# Mutational analysis of a minibinder against a cell wall hydrolase

The target is a cell wall hydrolase from Aurantimonas coralicida, possibly a single domain of it.

Target sequence: MKITAPDIEVLARTVYGEARGESALGKLAVAWVVVNRAKRARSGLAAACLKSIHFSCWNNARANDANQLAMMTADLSDPVFARCVIAALQAAHGLAPDPTGGARHYHALGVRPRWARGKSYETIGRHRFYRGID

Starting binder sequence: MEEELKEKLKVKFVEQFGISDEDFDEIYEEIKRVFYENVLNGNDDGFFADFKKTFKKTKLNISRKELLIFVLEIFQALVVLLGLEYEE

Predicted complex (target, then binder):
């Protein structure tokens, strides 16, 4: 998979929007889910980010205007965003092992999606990560 | 080779943003340090904490978005130099 600097920016912003409050491992886990989705779909990394998060940070503009603005304007002077950049680089280039074991789905602990019922998962931070879901 | 790839980036960055060769060298070394310590080794402390100081000292006339992209280009080059690109 060819990975460009804009691809890493989009992935880092996705991680910031989805996991800015998570540990380094939790950020890495979310980044890896996007990478795993991109590999499964044989798509570019930026395209996988848009599919993966279009319900979350990109579609909540009216309801979470301050949150979306923070995601779009964050830069390297924000240490939380900088850690998201690190996680994006690590996952995109395989520089750190996938802590999810190839997961392509996850949800927050406070959510009970139907597709997750009866499925094996790993909990990392405040998310459950699922392998083998199509 | 690192020197050739670094020089191509230096020419591009100097032309685009009007910084000195010395300022580019300082920025490059800081990004290289972050790459090895934080990206490769996973250290989480102290990185980017001094990032503002480095860029303020160089008096860059660059937007924060442009700076992010340029920093990422240097990281991508460092990945190429390490031969860590994977195809599976």
């Amino acid at each position: 998979m060819k990975i460009t600097a804009p691809d890493i920016e989009v992935l880092a912003r996705t991680v910031y929007g989805e996991a800015r409050g998570e540990s380094a491992l939790g950020k890495l886990a979310v980044a890896w889910v996007v990478v795993n989705r991109a590999k499964r779909a044989r798509s570019g990394l930026a395209a996988a980010c848009l599919k993966s998060i279009h319900f979350s940070c990109w579609n909540n503009a009216r309801a979470n205007d301050a949150n979306q603005l923070a995601m779009m304007t964050a830069d390297l002077s924000d240490p939380v965003f900088a850690r998201c950049v690190i996680a994006a680089l690590q996952a995109a280039h395989g520089l750190a092992p996938d802590p999810t074991g190839g997961a392509r789905h996850y949800h927050a602990l406070g959510v009970r999606p139907r597709w997750a019922r009866g499925k094996s998962y790993e909990t990392i931070g405040r998310h459950r990560f699922y392998r083998g879901i199509d | 080779m690192e020197e050739e790839l670094k020089e191509k980036l230096k020419v591009k960055f100097v032309e685009q943003f009007g910084i000195s060769d010395e300022d580019f060298d300082e920025i490059y070394e800081e990004i290289k340090r972050v790459f090895y310590e934080n990206v490769l080794n996973g250290n989480d402390d102290g990185f980017f904490a001094d990032f503002k100081k480095t860029f303020k000292k160089t008096k860059l006339n660059i937007s924060r978005k442009e700076l992010l992209i340029f920093v990422l280009e240097i990281f991508q080059a460092l990945v190429v130099l390490l031969g860590l690109e994977y195809e599976e």

All structures and effects described here come from comparing computed models, and none has been measured.

## 1. N38G/F75L/Q76I

With N38G/F75L/Q76I, the binder is predicted to grip the target about as well as the starting design, which remains the running best. Binder Q76 hydrogen-bonds to target H93 and the backbone of target I3. Isoleucine cannot make these bonds and instead packs against target T4 and A5, which may compensate. L75 keeps the contact with target L89, while position 38 only grazes the target with either residue.

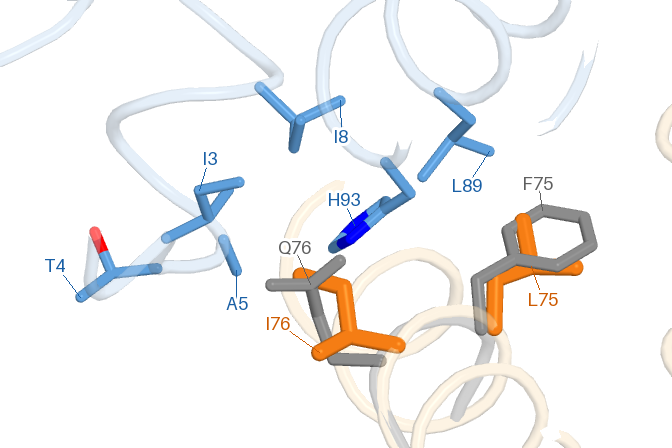
Q76I and F75L near target I3, T4, A5, L89 and H93, with old side chains gray, new ones orange and target residues blue. Here and below, any dashes link polar atoms that lie close in one sampled model; the text goes by what most predictions agree on, which may be fewer bonds.

## 2. V34A/V39E/I69L/Q76M

Once V34A/V39E/I69L/Q76M is made, the binder is expected to grip far more loosely than the running best. The mutant cannot be placed reliably, so only the old contacts offer clues. Binder V39 lies against the hydrophobic target residues I86 and L89, where a charged glutamate would plausibly be costly. Q76M also removes the amide that bonds to target I3 and H93.

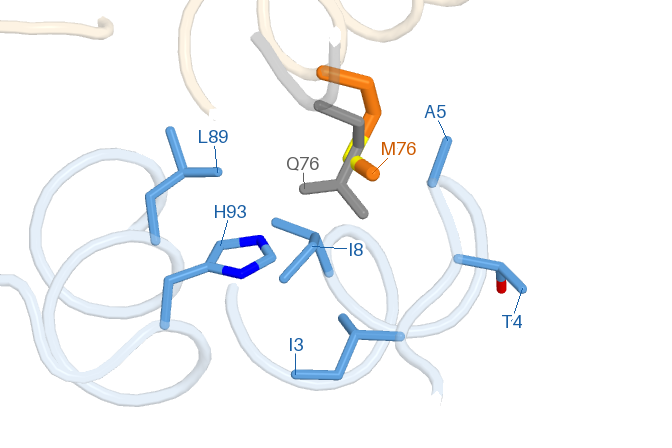
Q76M, laid onto the earlier design's pose, near target I3, A5 and H93.

## 3. V39N/D44Y/L72F

The predicted effect of V39N/D44Y/L72F on binding, judged against the running best, is a large reduction. No dependable complex emerges, and each mutation is a possible cause. V39N makes a hydrophobic contact polar, D44Y removes the charge that pairs with target R83, and L72F may crowd the space beside target A5, I8 and E9.

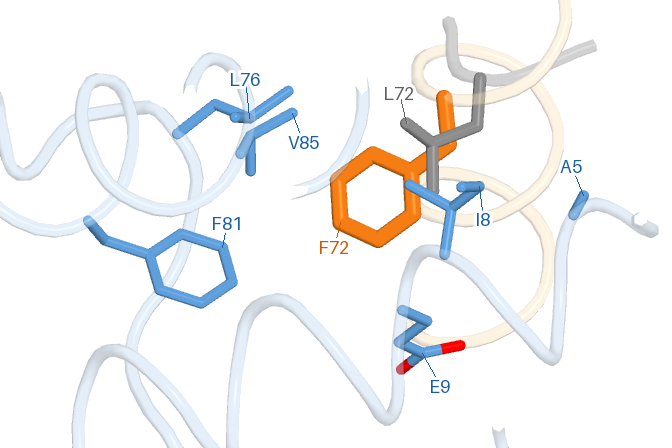
L72F among target A5, I8, E9, L76, F81 and V85.

## 4. V39T/F47W/F48W/Q76H

Incorporating V39T/F47W/F48W/Q76H is predicted to reduce affinity sharply. Binder T39 keeps the backbone hydrogen bond to target Q90 but loses valine's packing against target I86 and L89, and H76 only brushes target I3 and H93. Binder I69 also parts from target A5 and E9. Both tryptophans preserve the old contacts, and W48 adds a hydrogen bond to the backbone of target L76, but this apparently cannot offset the losses.

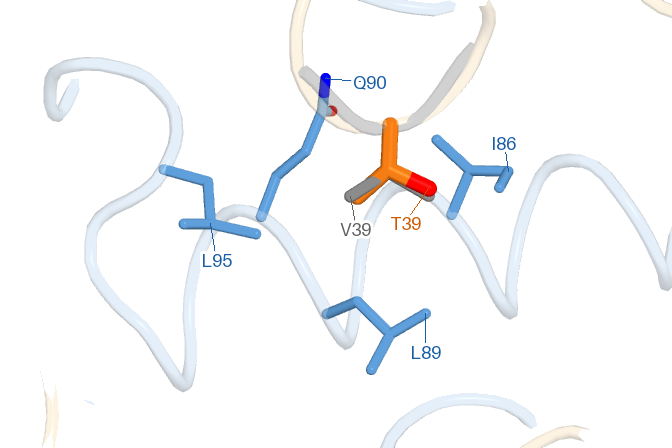
V39T beside target I86, L89, Q90 and L95.

## 5. F48M/R64P/V79I

The computed verdict on F48M/R64P/V79I is essentially unchanged binding, so the starting design stays. Binder M48 covers target L76 and A82 as phenylalanine does, and the larger I79 reaches target L95 as well as H93. P64 still touches target D75 but cannot form a salt bridge, and the bridge from binder K65 to target E9 also disappears. Added packing may balance the lost charge pairs.

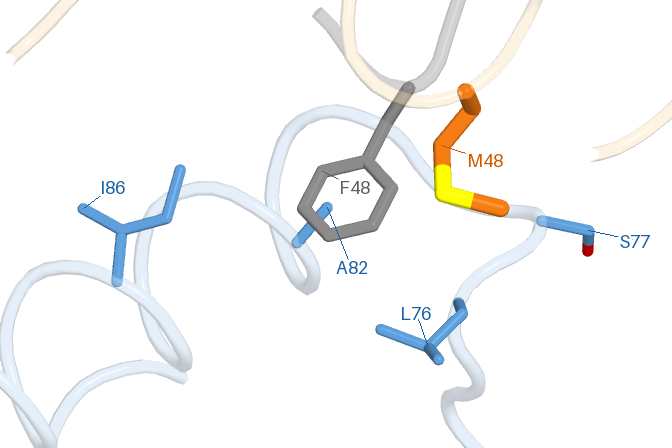
F48M near target L76, S77, A82 and I86.

## 6. L40E/F48L/L72F

With L40E/F48L/L72F, the binder is modelled to grip the target far worse, and its placement is uncertain. L40E puts a charge where leucine meets target L95, an unpromising pairing. L72F again appears in a much weaker mutant, which is consistent with crowding, although other mutations accompany it both times.

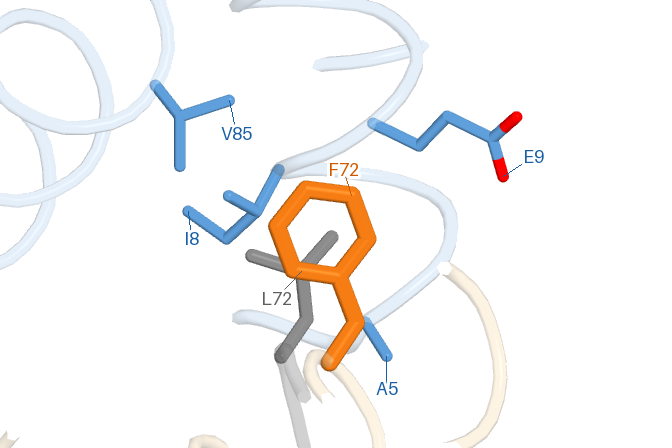
L72F beside target A5, I8, E9 and V85.

## 7. L5M/N38E/K52L/L72I

Once L5M/N38E/K52L/L72I is made, the binder is predicted to grip more tightly than the running best, and all four mutations are carried forward. Binder K52 only skims target S77, whereas L52 packs against target L76, a natural hydrophobic match. E38 settles onto target I86, I72 retains target A5, I8 and E9, and M5 has no stable target contact. Binder F47 and F51 lose their packing against the target. The new contacts at 38 and 52 may explain the gain, but no mutation is isolated.

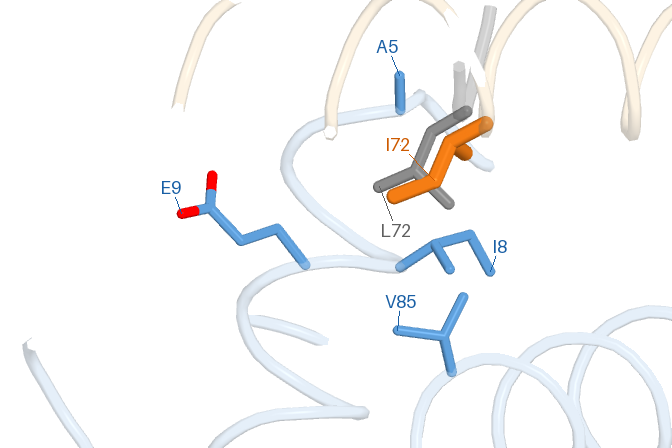
L72I beside target A5, I8, E9 and V85.

## 8. E38N/I69V/I72A/E73K

Judged against the new running best, the computed effect of E38N/I69V/I72A/E73K is a large reduction in binding, with no trustworthy bound structure. Binder I69 and I72 together cover target A5, P6, I8 and E9, so shortening both probably leaves that helix poorly packed. E38N also restores a residue that previously made only slight contact with target I86.

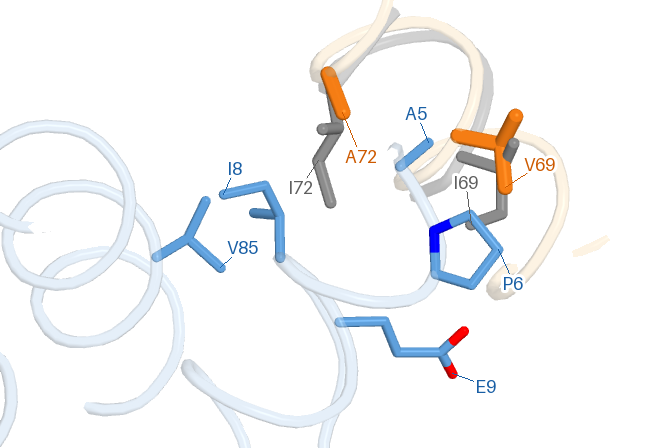
I72A and I69V near target A5, P6, I8 and E9.

## 9. N43E/L67K/I72L/Q76I

Incorporating N43E/L67K/I72L/Q76I is expected to reduce affinity greatly, and the complex cannot be modelled reliably. Binder L72 and I76 coexist without a net penalty in mutant 1, albeit in another background. Suspicion therefore falls on the new charges, particularly the lysine at the edge of target L76. Neither N43 nor L67 has much target contact, however, so the contacts leave the result unexplained.

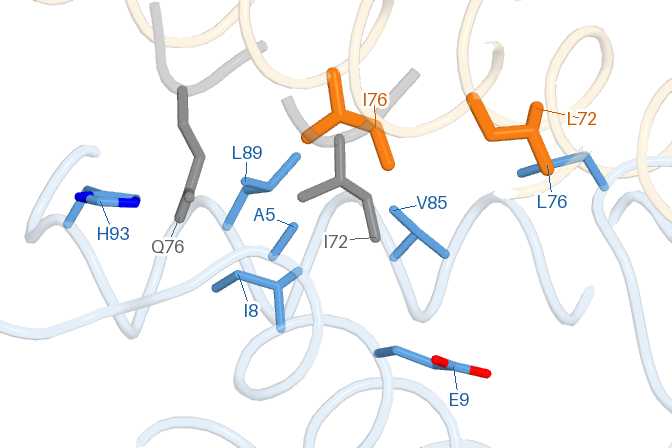
Q76I and I72L, laid onto the earlier design's pose, near target A5, I8, E9 and H93.

## 10. F35K/V39L/L40F

The predicted verdict on F35K/V39L/L40F is greatly reduced binding. The larger side chains rearrange the interface: binder F40 takes over the backbone hydrogen bond to target Q90, while L39 bonds through its backbone to target R83 and leaves target L89. Binder D45 replaces D44 as the salt-bridge partner of R83, and binder E38 loses target I86. Despite its new contacts, the shifted arrangement seems to fit less well.

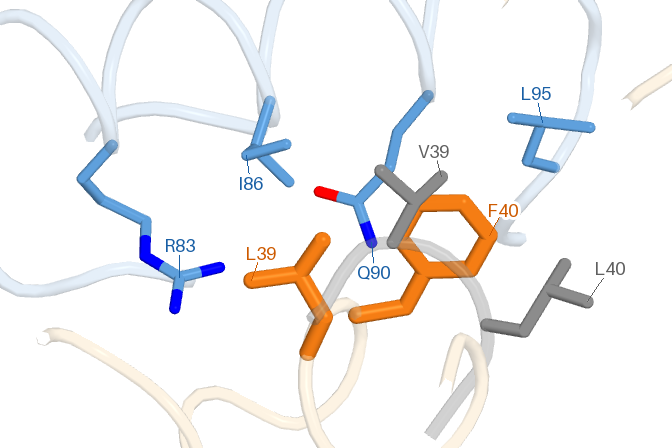
V39L and L40F, with the old binder laid onto the new pose, near target R83, I86, Q90 and L95.

## 11. L40V/K65E/F75Y

With L40V/K65E/F75Y, the binder is predicted to grip the target worse. The shorter V40 no longer reaches target L95, and neighbouring V39 loses target L89. Binder E65 gains a salt bridge to target R13 but sits close to the like charge of target E9. Y75 adds contact with target V85, yet lost packing and repulsion probably outweigh the gains.

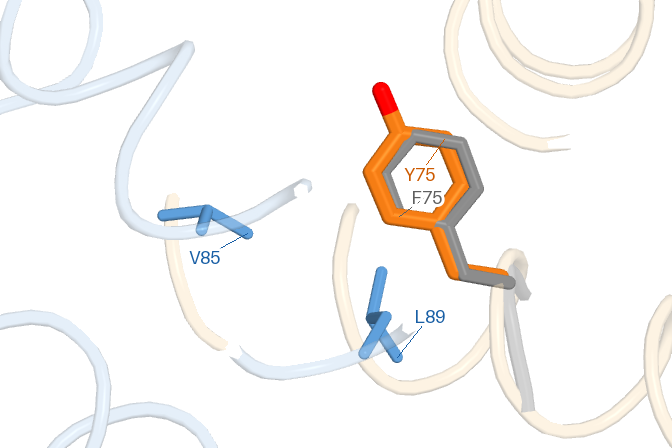
F75Y beside target V85 and L89.

## 12. E38I/R64A/Q76V

Once E38I/R64A/Q76V is made, the binder is expected to hold the target more loosely than the running best does. Binder I38 keeps its contact with target I86, but A64 gives up the salt bridge to target D75. V76 loses the hydrogen bonds to target I3 and H93 without the substitute packing that isoleucine finds in mutant 1. Uncompensated polar losses are a likely explanation.

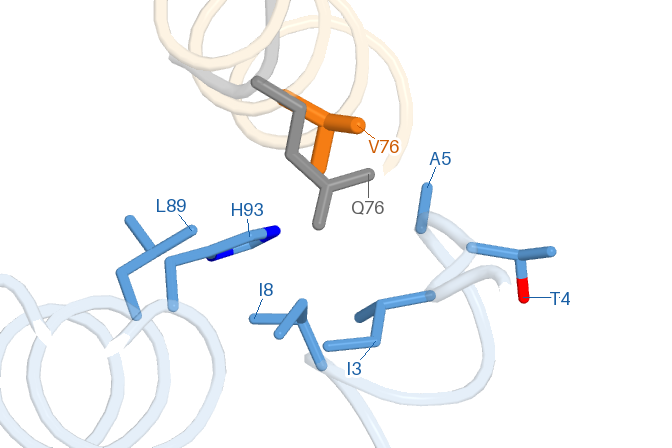
Q76V near target I3, I8, L89 and H93.

## 13. L40A/I69H/L82G

The modelled effect of L40A/I69H/L82G, relative to the running best, is a reduction in binding. Binder H69 keeps target A5 and P6 and adds a hydrogen bond to target E9, while binder I72 loses its contact with that glutamate. A40 and G82 both fall short of target L95. Binder V79 now touches that leucine, but perhaps cannot replace L40.

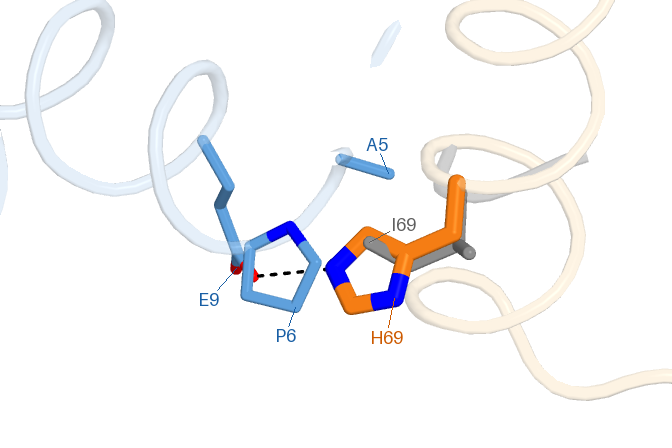
I69H beside target A5, P6 and E9.

## 14. R64W/V79I/G83A

Incorporating R64W/V79I/G83A is predicted to boost affinity, and this mutant becomes the running best. Binder W64 trades the salt bridge to target D75 for broad packing across target D75, L76 and S77. I79 adds target L95, while A83 makes no lasting target contact. Elsewhere, binder A49 meets target P79, binder F48 disengages and binder V39 loses target L89. Since V79I also occurs in the neutral mutant 5, the tryptophan is a plausible contributor, though its effect is not isolated.

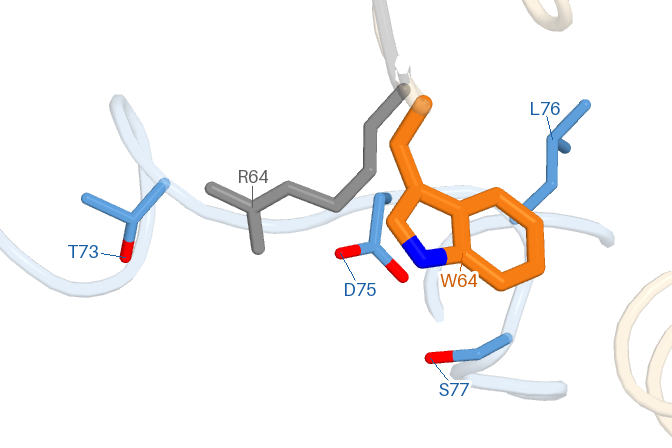
R64W beside target T73, D75, L76 and S77.

## 15. W64I/K65Y/L68I/I79N

The computed verdict on W64I/K65Y/L68I/I79N is severely reduced binding, with no well-defined complex. W64I removes the ring lying on the target loop, and K65Y removes the charge paired with target E9. L68I changes the branching of a side chain fitted against target E9, L76 and F81, while I79N offers target L95 a polar partner. Any of these could contribute.

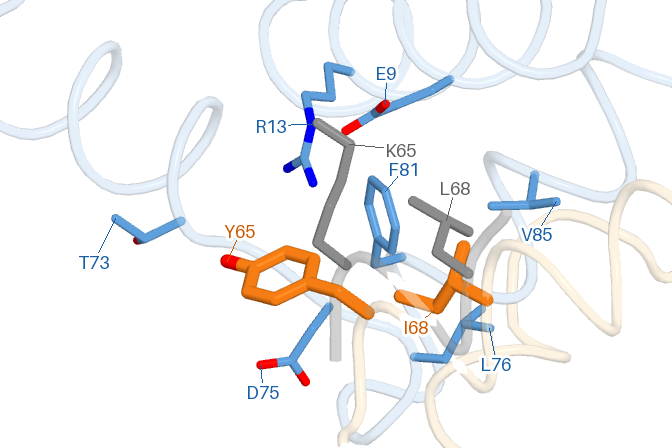
L68I and K65Y, laid onto the earlier design's pose, near target E9, R13, L76 and F81.

## 16. L40Q/F75L/Q76M/I79V

With L40Q/F75L/Q76M/I79V, the binder is predicted to grip far worse and finds no reliable position. The original residues together cover target I3, L89, H93 and L95. Binder L75 and V79 are tolerated in earlier designs, so the likelier causes are the polar Q40, the loss of Q76's hydrogen bonds, or cumulative weakening of one patch.

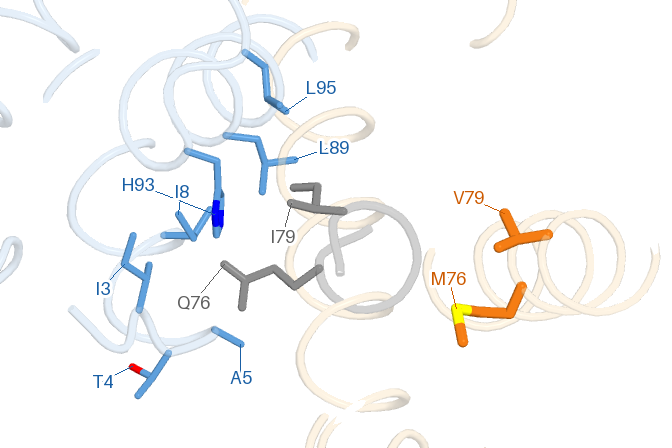
Q76M and I79V, laid onto the earlier design's pose, near target I3, L89, H93 and L95.

## 17. E38A/W64P/Q76I/E88Q

Once E38A/W64P/Q76I/E88Q is made, the binder is expected to grip about as tightly as the running best, which is retained. Binder A38 loses a salt bridge to target R83, P64 touches only target D75, and I76 again exchanges hydrogen bonds for packing against target T4 and A5. Meanwhile binder F48 regains target L76 and A82, and binder V39 moves from target I86 to L89. This repacking may explain why the tryptophan is dispensable here.

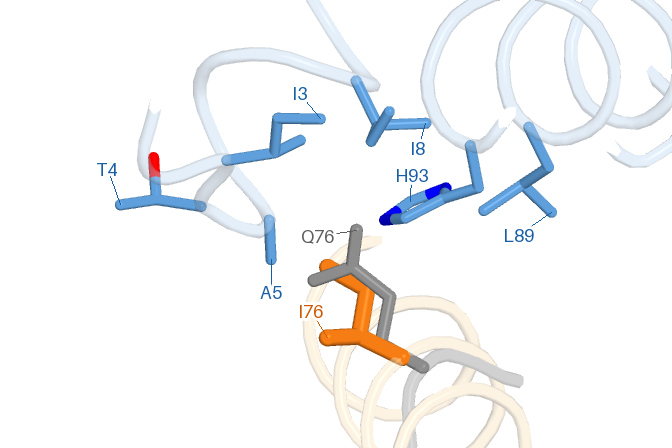
Q76I near target I3, T4, A5 and H93.

## 18. L40M/A49F/L68M

The predicted effect of L40M/A49F/L68M, judged against the running best, is a large reduction in binding. All three positions keep their target partners: M40 meets L95, F49 meets P79, and M68 meets E9, L76 and F81. Binder I72 merely swaps target E9 for V85, so the contacts do not explain the drop. Methionine's flexibility or phenylalanine's bulk may be responsible.

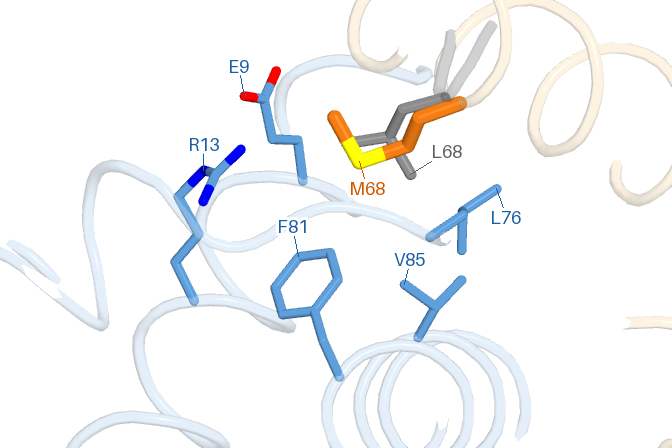
L68M among target E9, R13, L76, F81 and V85.

## What the target asks of a binder

The best design overall is mutant 14, which carries L5M/N38E/K52L/R64W/L72I/V79I/G83A and is predicted to bind far better than the start.

Final binder sequence: MEEEMKEKLKVKFVEQFGISDEDFDEIYEEIKRVFYEEVLNGNDDGFFADFLKTFKKTKLNISWKELLIFVIEIFQALIVLLALEYEE

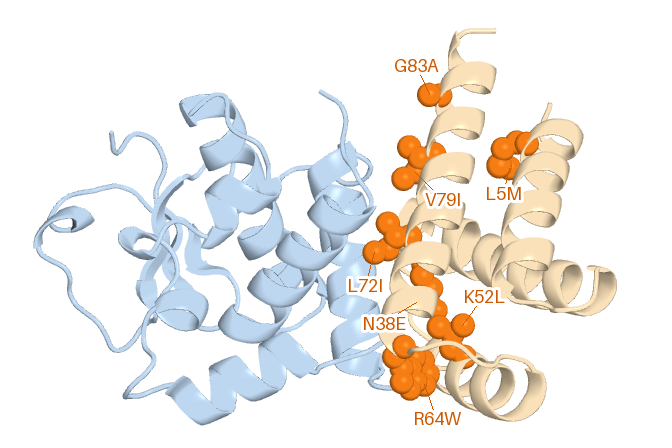
The final complex, with the target pale blue, the binder pale orange and side chains that differ from the start as orange spheres.

The predictions favor closely fitted hydrophobic side chains along the binder's fourth helix: L68 against target L76 and F81, I69 and I72 around target A5, F75 against target L89, and I79 against target H93 and L95. They also favor binder V39 and L40 against target I86 and L95, and binder L52 and W64 around target L76. Complementary charges accompany this packing, with binder E38 and D44 facing target R83 and binder K65 facing target E9. Binder position 76 accepts either a hydrogen-bonding glutamine or a packing isoleucine, and position 64 tolerates proline.

The predictions disfavor every tested replacement at binder positions 39, 40, 68 and 69, even conservative ones, along with phenylalanine or alanine at 72 and methionine, histidine or valine at 76. Because the mutations always come in groups, these preferences remain inferences from combinations.